# Mutating an antibody Fv against a Bdellovibrio DUF1871 domain-containing protein

Target, the DUF1871 domain-containing protein: MSDQTGYKEVLENLRRYLQHWDPVGVIPNLIKDGHAPSEYDSYAGPLYTLLASGASEEKVEEHLKQCLKYMGLHYVEKRDRAMAKSLHTYFKNSGF

Starting Fv, with heavy and light chains each numbered sequentially: VH: EVKLLESGGGLVKPGGSLKLSCTASGILFGYYLMSWVRQIPEKRLEWVASINVYGEAKYPDSVAGRFTISRDNVRNILYLQMSSLRSEDTALYYCARLQNKDYWGQGTLVTVSS VL: DIVMTQAAFSNPVTLGTSASISCRSTKSLEDYLGDFNLYWYLQKPGQSPQLLIYQGSRRASGVPNRFSSSGSGTDFTLRISRVEAEDVGVYYCAQNDDMRYTFGGGTKLEIK

A model of the two together, with the target as the first chain:
């Protein structure tokens, strides 16, 4: 795959990963009601900063745990570990 | 478009009880952690309760055992049951979502006075 | 619990100049990942509070870039460049830990 991914494109993709993760569960309702699926947009920047620092998959998982705690949600090992792995793999392969 | 509206405040004697309500509209209420924050007029903000989507609640020591937060996710109402009220509980009580995209009501005034 | 401490008043400022508001916590707010569990709110006269800064230094949606926050560990500073009349109000720092919130005492920004 081409390494033409820029900062803007990486941020947009991180937003999409977060929307698919959707631990609150609101994204389908937002889309159905014609709203932008922006619930997690404020989490994309911090996530980019973490990934750009060279964070391990384990550090990404700990970051997601902190986000969940902030949202008042429980950690779900299968869902959240898989997301941390996906984010880490995506960023490693993005050429950043 | 998001609206949080508190009600149920008023004058109550020390040792008395009062139940506050907060009606939420324009928000998917049942999906969010919700909080009560109080403010003595022109003084500091003090967090007093939070409840997550599972019904788990947290309180500071100043109100633990006296206040109970609860939620009705069908009617989109947040509650604060207050008992054993003291003069230091006199404050404006805000209903709030305290996240990176925050929402606050206008507050309901509770006055505890003999 | 973590205590957040602020001076009650900032030095009065002239419109168009810079202001700084300090906040101190009793424990480090640095998380495992190097971010800070620190938040700033503004309460304008007669209004409810509103979020300005989250996770130590990130501006909330719609907040102008003349607001910035810096610090490390237990000492944090909110800076407002080119202060405007609409910036008048009380600034609160806050922290969140596992659904528990602690607010500072608030710092009133005054214009000369």
């Amino acid at each position: 795959m081409s390494d033409q991914t820029g900062y803007k494109e990486v941020l947009e993709n991180l937003r999409r990963y977060l929307q698919h993760w959707d631990p609150v569960g609101v994204i389908p309702n937002l889309i159905k009601d014609g709203h932008a699926p922006s619930e997690y947009d404020s989490y994309a920047g911090p996530l980019y900063t973490l990934l750009a620092s060279g964070a391990s998959e384990e550090k990404v998982e700990e970051h997601l745990k902190q986000c969940l705690k902030y949202m008042g949600l429980h950690y779900v090992e299968k869902r959240d570990r898989a997301m941390a792995k996906s984010l880490h793999t995506y960023f490693k392969n993005s050429g950043f | 478009e998001v609206k949080l509206l508190e009600s149920g405040g008023g004058l109550v004697k020390p040792g008395g009880s009062l139940k506050l309500s907060c009606t939420a509209s324009g928000i998917l209420f049942g999906y969010y952690l919700m909080s009560w924050v109080r403010q003595i007029p022109e003084k500091r903000l003090e967090w007093v309760a939070s409840i997550n989507v599972y019904g788990e609640a947290k309180y500071p020591d100043s109100v633990a055992g006296r206040f109970t937060i609860s939620r009705d996710n069908v009617r989109n109402i947040l509650y604060l049951q207050m008992s054993s009220l003291r003069s230091e509980d006199t404050a404006l009580y805000y209903c709030a979502r305290l996240q990176n995209k925050d929402y606050w009501g206008q507050g309901t005034l509770v006055t505890v006075s003999s | 619990d973590i205590v957040m401490t602020q001076a009650a008043f900032s030095n009065p400022v002239t419109l168009g100049t810079s202001a700084s508001i300090s906040c101190r916590s009793t424990k480090s707010l640095e998380d495992y990942l190097g971010d800070f569990n620190l938040y700033w709110y503004l309460q304008k006269p007669g209004q409810s509070p509103q979020l300005l800064i989250y996770q130590g230094s990130r501006r909330a949606s719609g907040v102008p870039n003349r607001f910035s926050s810096s610090g490390s560990g237990t000492d944090f500073t909110l800076r407002i460049s080119r202060v405007e009349a609409e910036d008048v109000g009380v600034y609160y720092c806050a922290q969140n830990d596992d659904m528990r919130y602690t607010f500072g005492g608030g710092t009133k920004l005054e214009i000369k």

All structures and outcomes here were computed, and none was confirmed by experiment.

## 1. Light D31N

Light D31N was predicted to strengthen binding. It removed a negative charge from CDR-L1, but neither side chain touched the target consistently, so the contacts did not explain the gain. This variant became the working design.

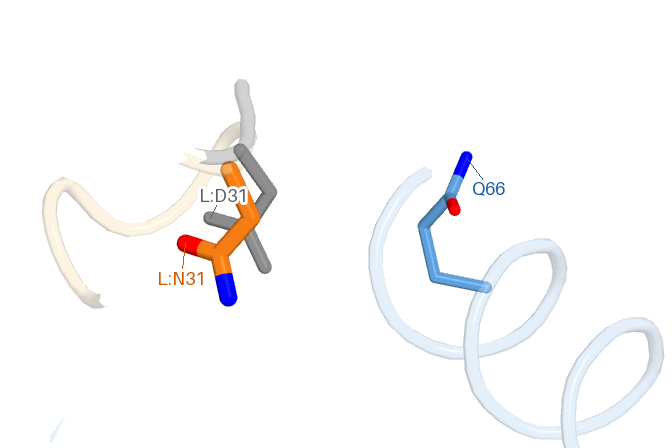
Light D31N near target Q66, with the old side chain gray, the new one orange and the target blue. In every panel, a dashed line is a polar contact in that particular model; the text follows the consensus of the predictions, so the two can differ.

## 2. Heavy N100F and K101R, light Y32L

Together, heavy N100F, heavy K101R and light Y32L were predicted to weaken binding. In CDR-H3, heavy N100 had hydrogen-bonded to target S42 and Y70, whereas phenylalanine lay against target V24, E39, Y40 and M71. Heavy position 101 made no lasting contact either way. Light position 32 loosened its hold on target E62, and heavy R97 lost its salt bridge to target E39. No single mutation could be blamed, and none was kept.

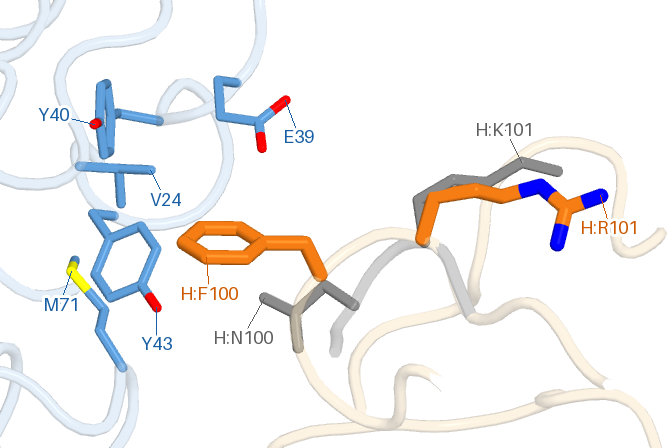
Heavy N100F and K101R near target V24, E39, Y40 and M71, with the old binder overlaid on the new pose.

## 3. Light Y32L

Alone, light Y32L also weakened predicted binding and was discarded. The CDR-L1 tyrosine had rested against target E62, while leucine only grazed target E62 and Q66. Light Q55 also left target P46, so the cost may have been indirect.

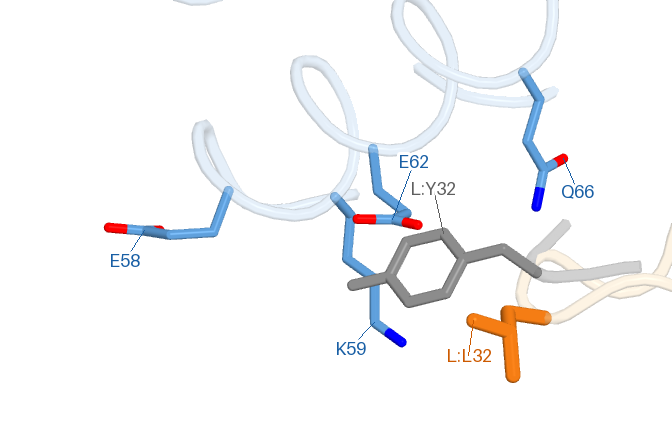
Light Y32L beside target K59, E62 and Q66.

## 4. Heavy V53K, light G34V and D35N

Combining heavy V53K with light G34V and D35N was predicted to strengthen binding. In CDR-H2, valine had scarcely reached target L73. The longer lysine lay against it and hydrogen-bonded to the backbone of target P23 and V24, whose carbonyls suit an amine donor. In CDR-L1, light V34 added contact with target P46, while light position 35 still had no consistent partner. Credit could not be divided, and all three joined the working design.

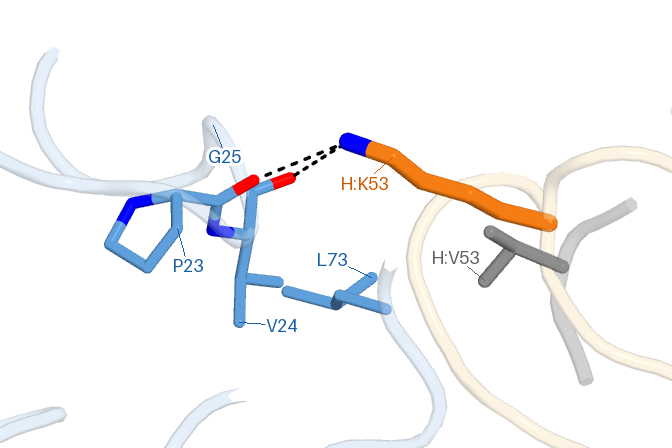
Heavy V53K with target P23, V24, G25 and L73.

## 5. Heavy Y54F

Predicted binding weakened with heavy Y54F, which was dropped. The CDR-H2 tyrosine had contacted target L73 and H74 and hydrogen-bonded to the latter's backbone. Phenylalanine retained only the packing against target H74, suggesting that the hydroxyl helped anchor the ring.

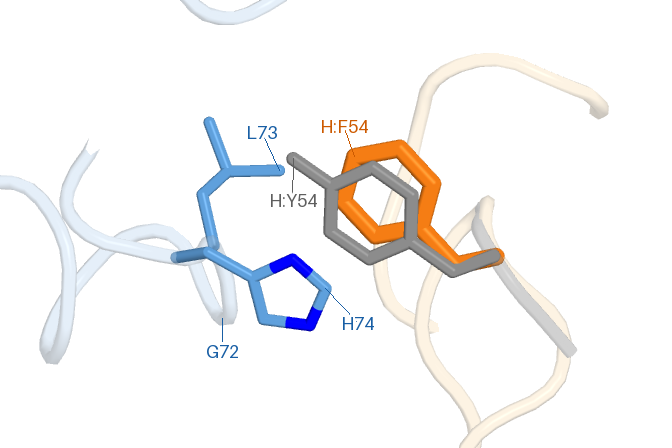
Heavy Y54F beside target G72, L73 and H74.

## 6. Light Y32S

Light Y32S left predicted binding about the same and was not adopted. Tyrosine had been leaning on target E62 and H63. Serine touched only target H63 but hydrogen-bonded to it, perhaps offsetting the lost ring.

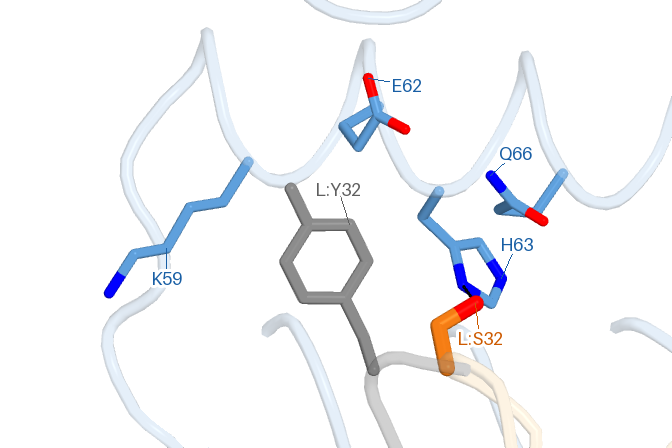
Light Y32S near target E62, H63 and Q66.

## 7. Heavy L33D and N100Y, light Y54F

Heavy L33D, heavy N100Y and light Y54F together were predicted to weaken binding greatly. Previously, heavy L33 in CDR-H1 had skimmed target M71 and G72, heavy N100 had hydrogen-bonded to target Y70, and the framework residue light Y54 had brushed target S42 and Y70. The variant could not be placed reliably on the target, leaving its contacts unknown. A charge beside methionine may have been costly, but that was not tested separately. The set was rejected.

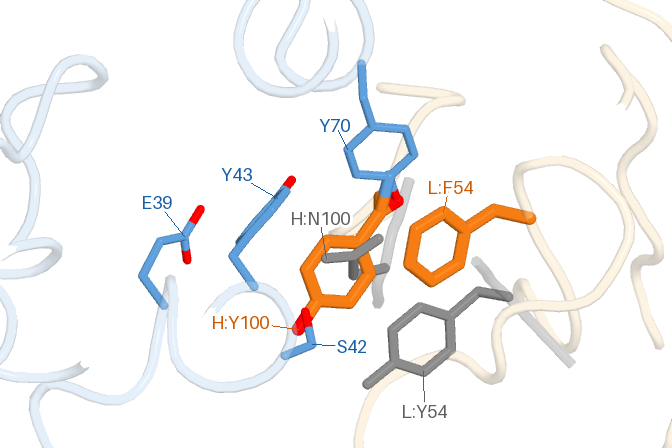
Heavy N100Y and light Y54F near target E39, S42, Y43 and Y70.

## 8. Light Y39W

Light Y39W was predicted to weaken binding and was set aside. Both rings at this CDR-L1 position met target Y70, but only tyrosine hydrogen-bonded to it. The bulkier tryptophan may have lacked a suitably placed polar group.

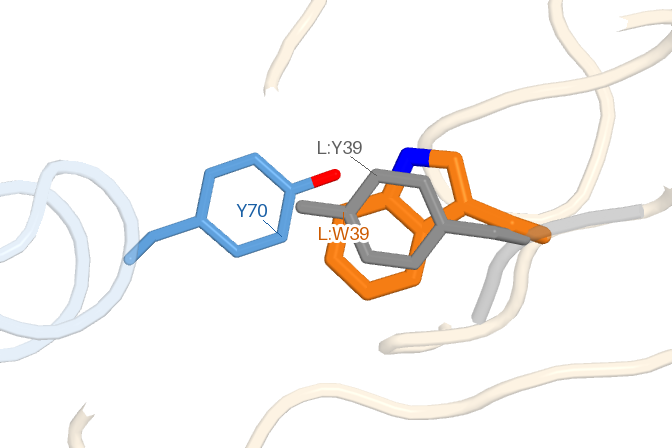
Light Y39W beside target Y70.

## 9. Heavy Y31N

Heavy Y31N made little difference to predicted binding. The CDR-H1 tyrosine had covered target V24, G25 and V26 and hydrogen-bonded to target N29. Asparagine kept contact with both valines and bonded to the target V24 backbone instead, apparently an even trade. The working design retained tyrosine.

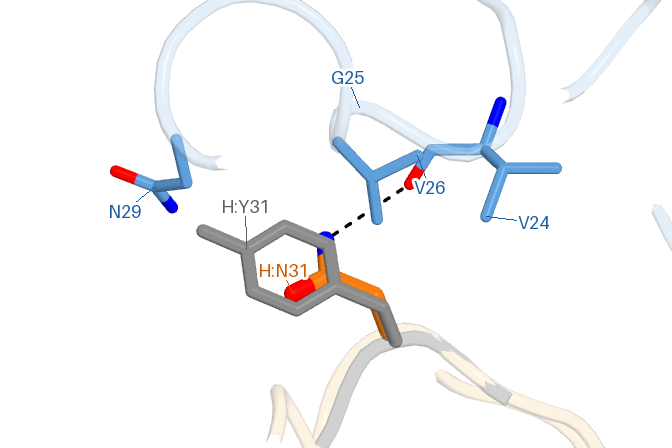
Heavy Y31N with target V24, G25, V26 and N29.

## 10. Light Y32F

With light Y32F, predicted binding was essentially unchanged. Phenylalanine kept tyrosine's contact with target H63 but lost target E62, and light V34 slipped off target P46. Neither contact seemed essential here. The mutation was not carried forward.

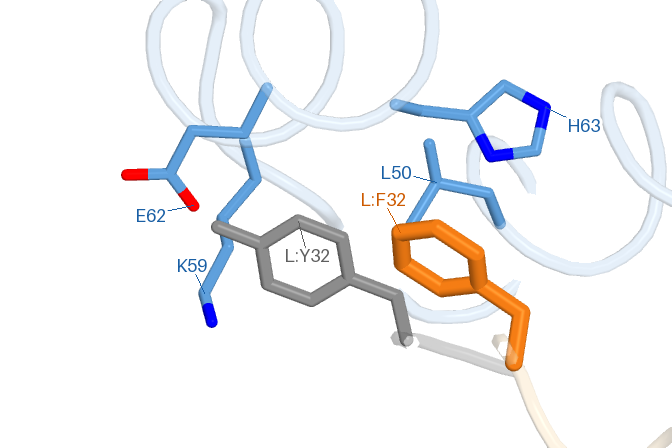
Light Y32F near target L50, E62 and H63.

## 11. Heavy N100F

On its own, heavy N100F was predicted to strengthen binding, and it entered the working design. Asparagine's hydrogen bond to target Y70 gave way to a ring nestled among target V24, E39, Y40 and M71. Covering this largely nonpolar patch probably outweighed the lost hydrogen bonds, including that between light Y39 and target Y70. Variant 2 had included the same mutation, but with companions and on an earlier background.

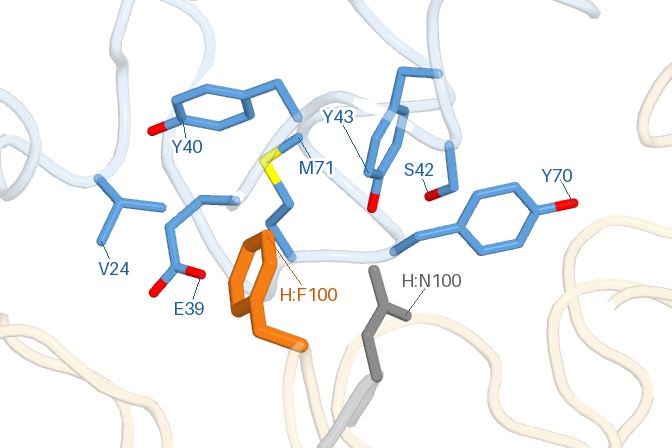
Heavy N100F among target V24, E39, Y40, Y70 and M71.

## 12. Heavy Y31F and Q99R, light Y54L

A large weakening of binding was predicted for heavy Y31F, heavy Q99R and light Y54L combined. Heavy F31 still covered target V24 through V26 but could not hydrogen-bond to target N29. In CDR-H3, heavy Q99 had bonded to the target Y70 backbone and touched target M71, whereas arginine hardly reached either. Light L54 lost tyrosine's contact with target S42, and heavy F100 left target V24 and E39. The losses may have compounded, and nothing was kept.

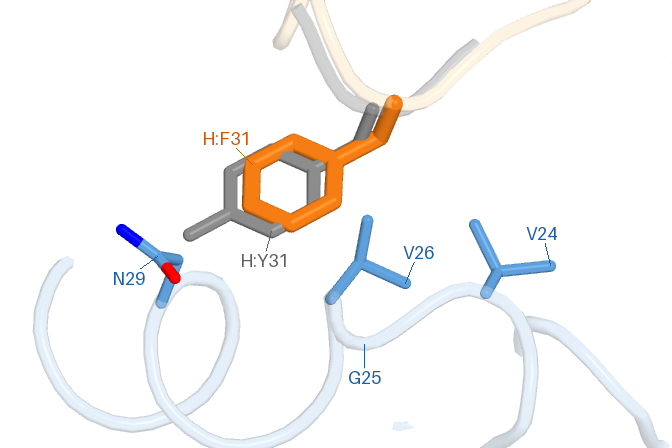
Heavy Y31F with target V24, G25, V26 and N29.

## 13. Heavy Y54D and E56T, light D98W

Heavy Y54D and E56T with light D98W were predicted to weaken binding and were rejected. Heavy D54 lost tyrosine's hold on target L73 and H74, and the shorter heavy T56 lost glutamate's hydrogen bond to target H74. In CDR-L3, light W98 kept aspartate's contact with target K69 and also reached target H74. That addition apparently could not replace the CDR-H2 interactions.

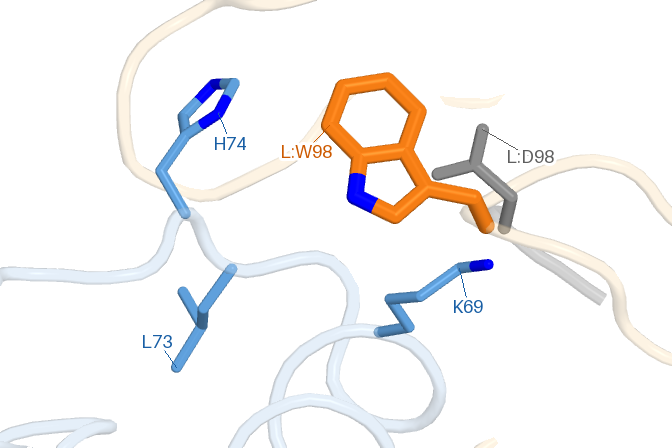
Light D98W near target K69, L73 and H74.

## 14. Heavy N52G, light Y32K and F36W

Predicted binding weakened sharply under heavy N52G with light Y32K and F36W. Glycine removed the CDR-H2 hydrogen bond to the target G72 backbone. Light F36 in CDR-L1 had sat against target Y43, P46 and Y70, but tryptophan made no lasting contact, perhaps being too large. Light position 32 stayed marginal, grazing target P46 and H63 instead of Q66. The cause was not isolated, and the working design stood.

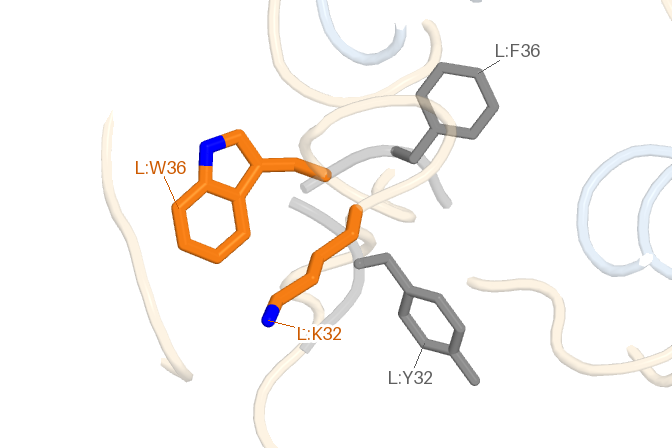
Light Y32K and F36W, with the old binder overlaid on the new pose and no target residue close enough to draw.

## 15. Light Y32L

This time, light Y32L had no appreciable effect on predicted binding and was not adopted. Tyrosine now only brushed target Q66, while leucine met target L50. Unlike in variant 3, the ring may have had little contact left to lose.

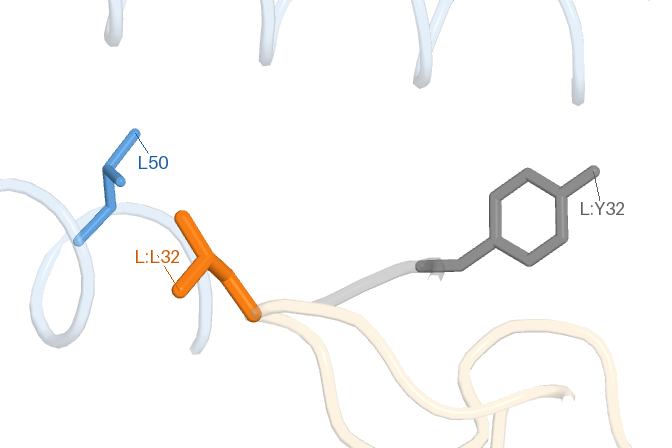
Light Y32L near target L50, with the old binder overlaid on the new pose.

## 16. Heavy F100L

Heavy F100L was predicted to weaken binding substantially, so phenylalanine stayed. Leucine abandoned target V24, E39, Y40 and M71 for target Y43, and light Q55 lost its hydrogen bond to target S42. Hydrophobicity alone seemed insufficient, and the ring's reach and flat shape probably mattered.

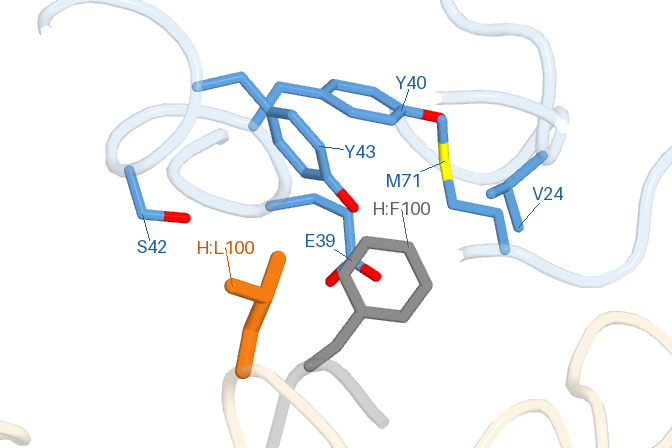
Heavy F100L among target V24, E39, Y40, Y43 and M71.

## 17. Heavy N52L

For heavy N52L, the prediction was much weaker binding, and the mutation was discarded. Leucine touched target G72 but could not reproduce asparagine's hydrogen bond to its backbone. The pose shifted, heavy K53 let go of target P23 and L73, and heavy E56 lost its bond to target H74. Asparagine thus seemed to position CDR-H2, consistent with variant 14.

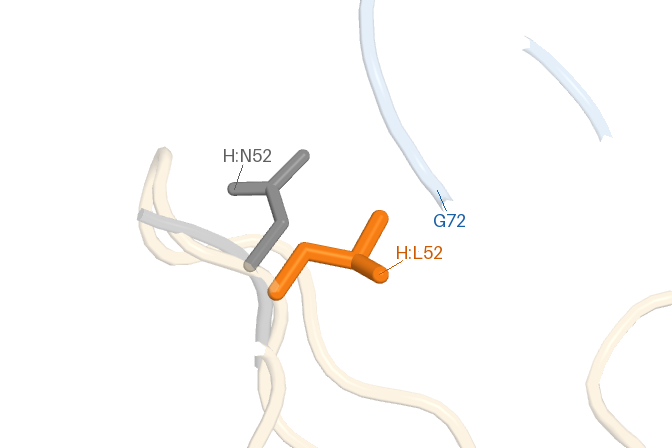
Heavy N52L beside target G72.

## What the predictions favor

Variant 11 was the best overall, carrying heavy V53K and N100F and light D31N, G34V and D35N. It was predicted to bind far more strongly than the starting Fv, through a confidently modelled interface.

Final sequence: VH: EVKLLESGGGLVKPGGSLKLSCTASGILFGYYLMSWVRQIPEKRLEWVASINKYGEAKYPDSVAGRFTISRDNVRNILYLQMSSLRSEDTALYYCARLQFKDYWGQGTLVTVSS VL: DIVMTQAAFSNPVTLGTSASISCRSTKSLENYLVNFNLYWYLQKPGQSPQLLIYQGSRRASGVPNRFSSSGSGTDFTLRISRVEAEDVGVYYCAQNDDMRYTFGGGTKLEIK

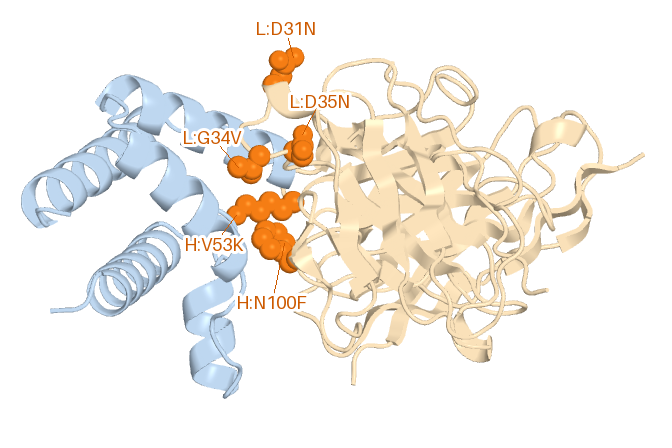
The final complex, with the target pale blue, the binder pale orange and side chains that differ from the start as orange spheres.

The predictions favor phenylalanine at heavy 100, against target V24, Y40 and M71. Along target G72 to H74, they favor side chains that hydrogen-bond, notably asparagine at heavy 52 and tyrosine at heavy 54. Heavy K53, E56 and Q99 and light F36 also carried the interface, although they were changed only in combinations. Heavy L28, Y31 and Y32 covered the surface around target V26, where heavy 31 also accepted asparagine. Light 32 was fairly tolerant, depending on background.

The predictions argue against leucine at heavy 52 or 100, removing the heavy Y54 hydroxyl, and enlarging light Y39 to tryptophan. Overall, they favor a well-fitted ring on the target's nonpolar patch, flanked by polar groups that reach its exposed backbone.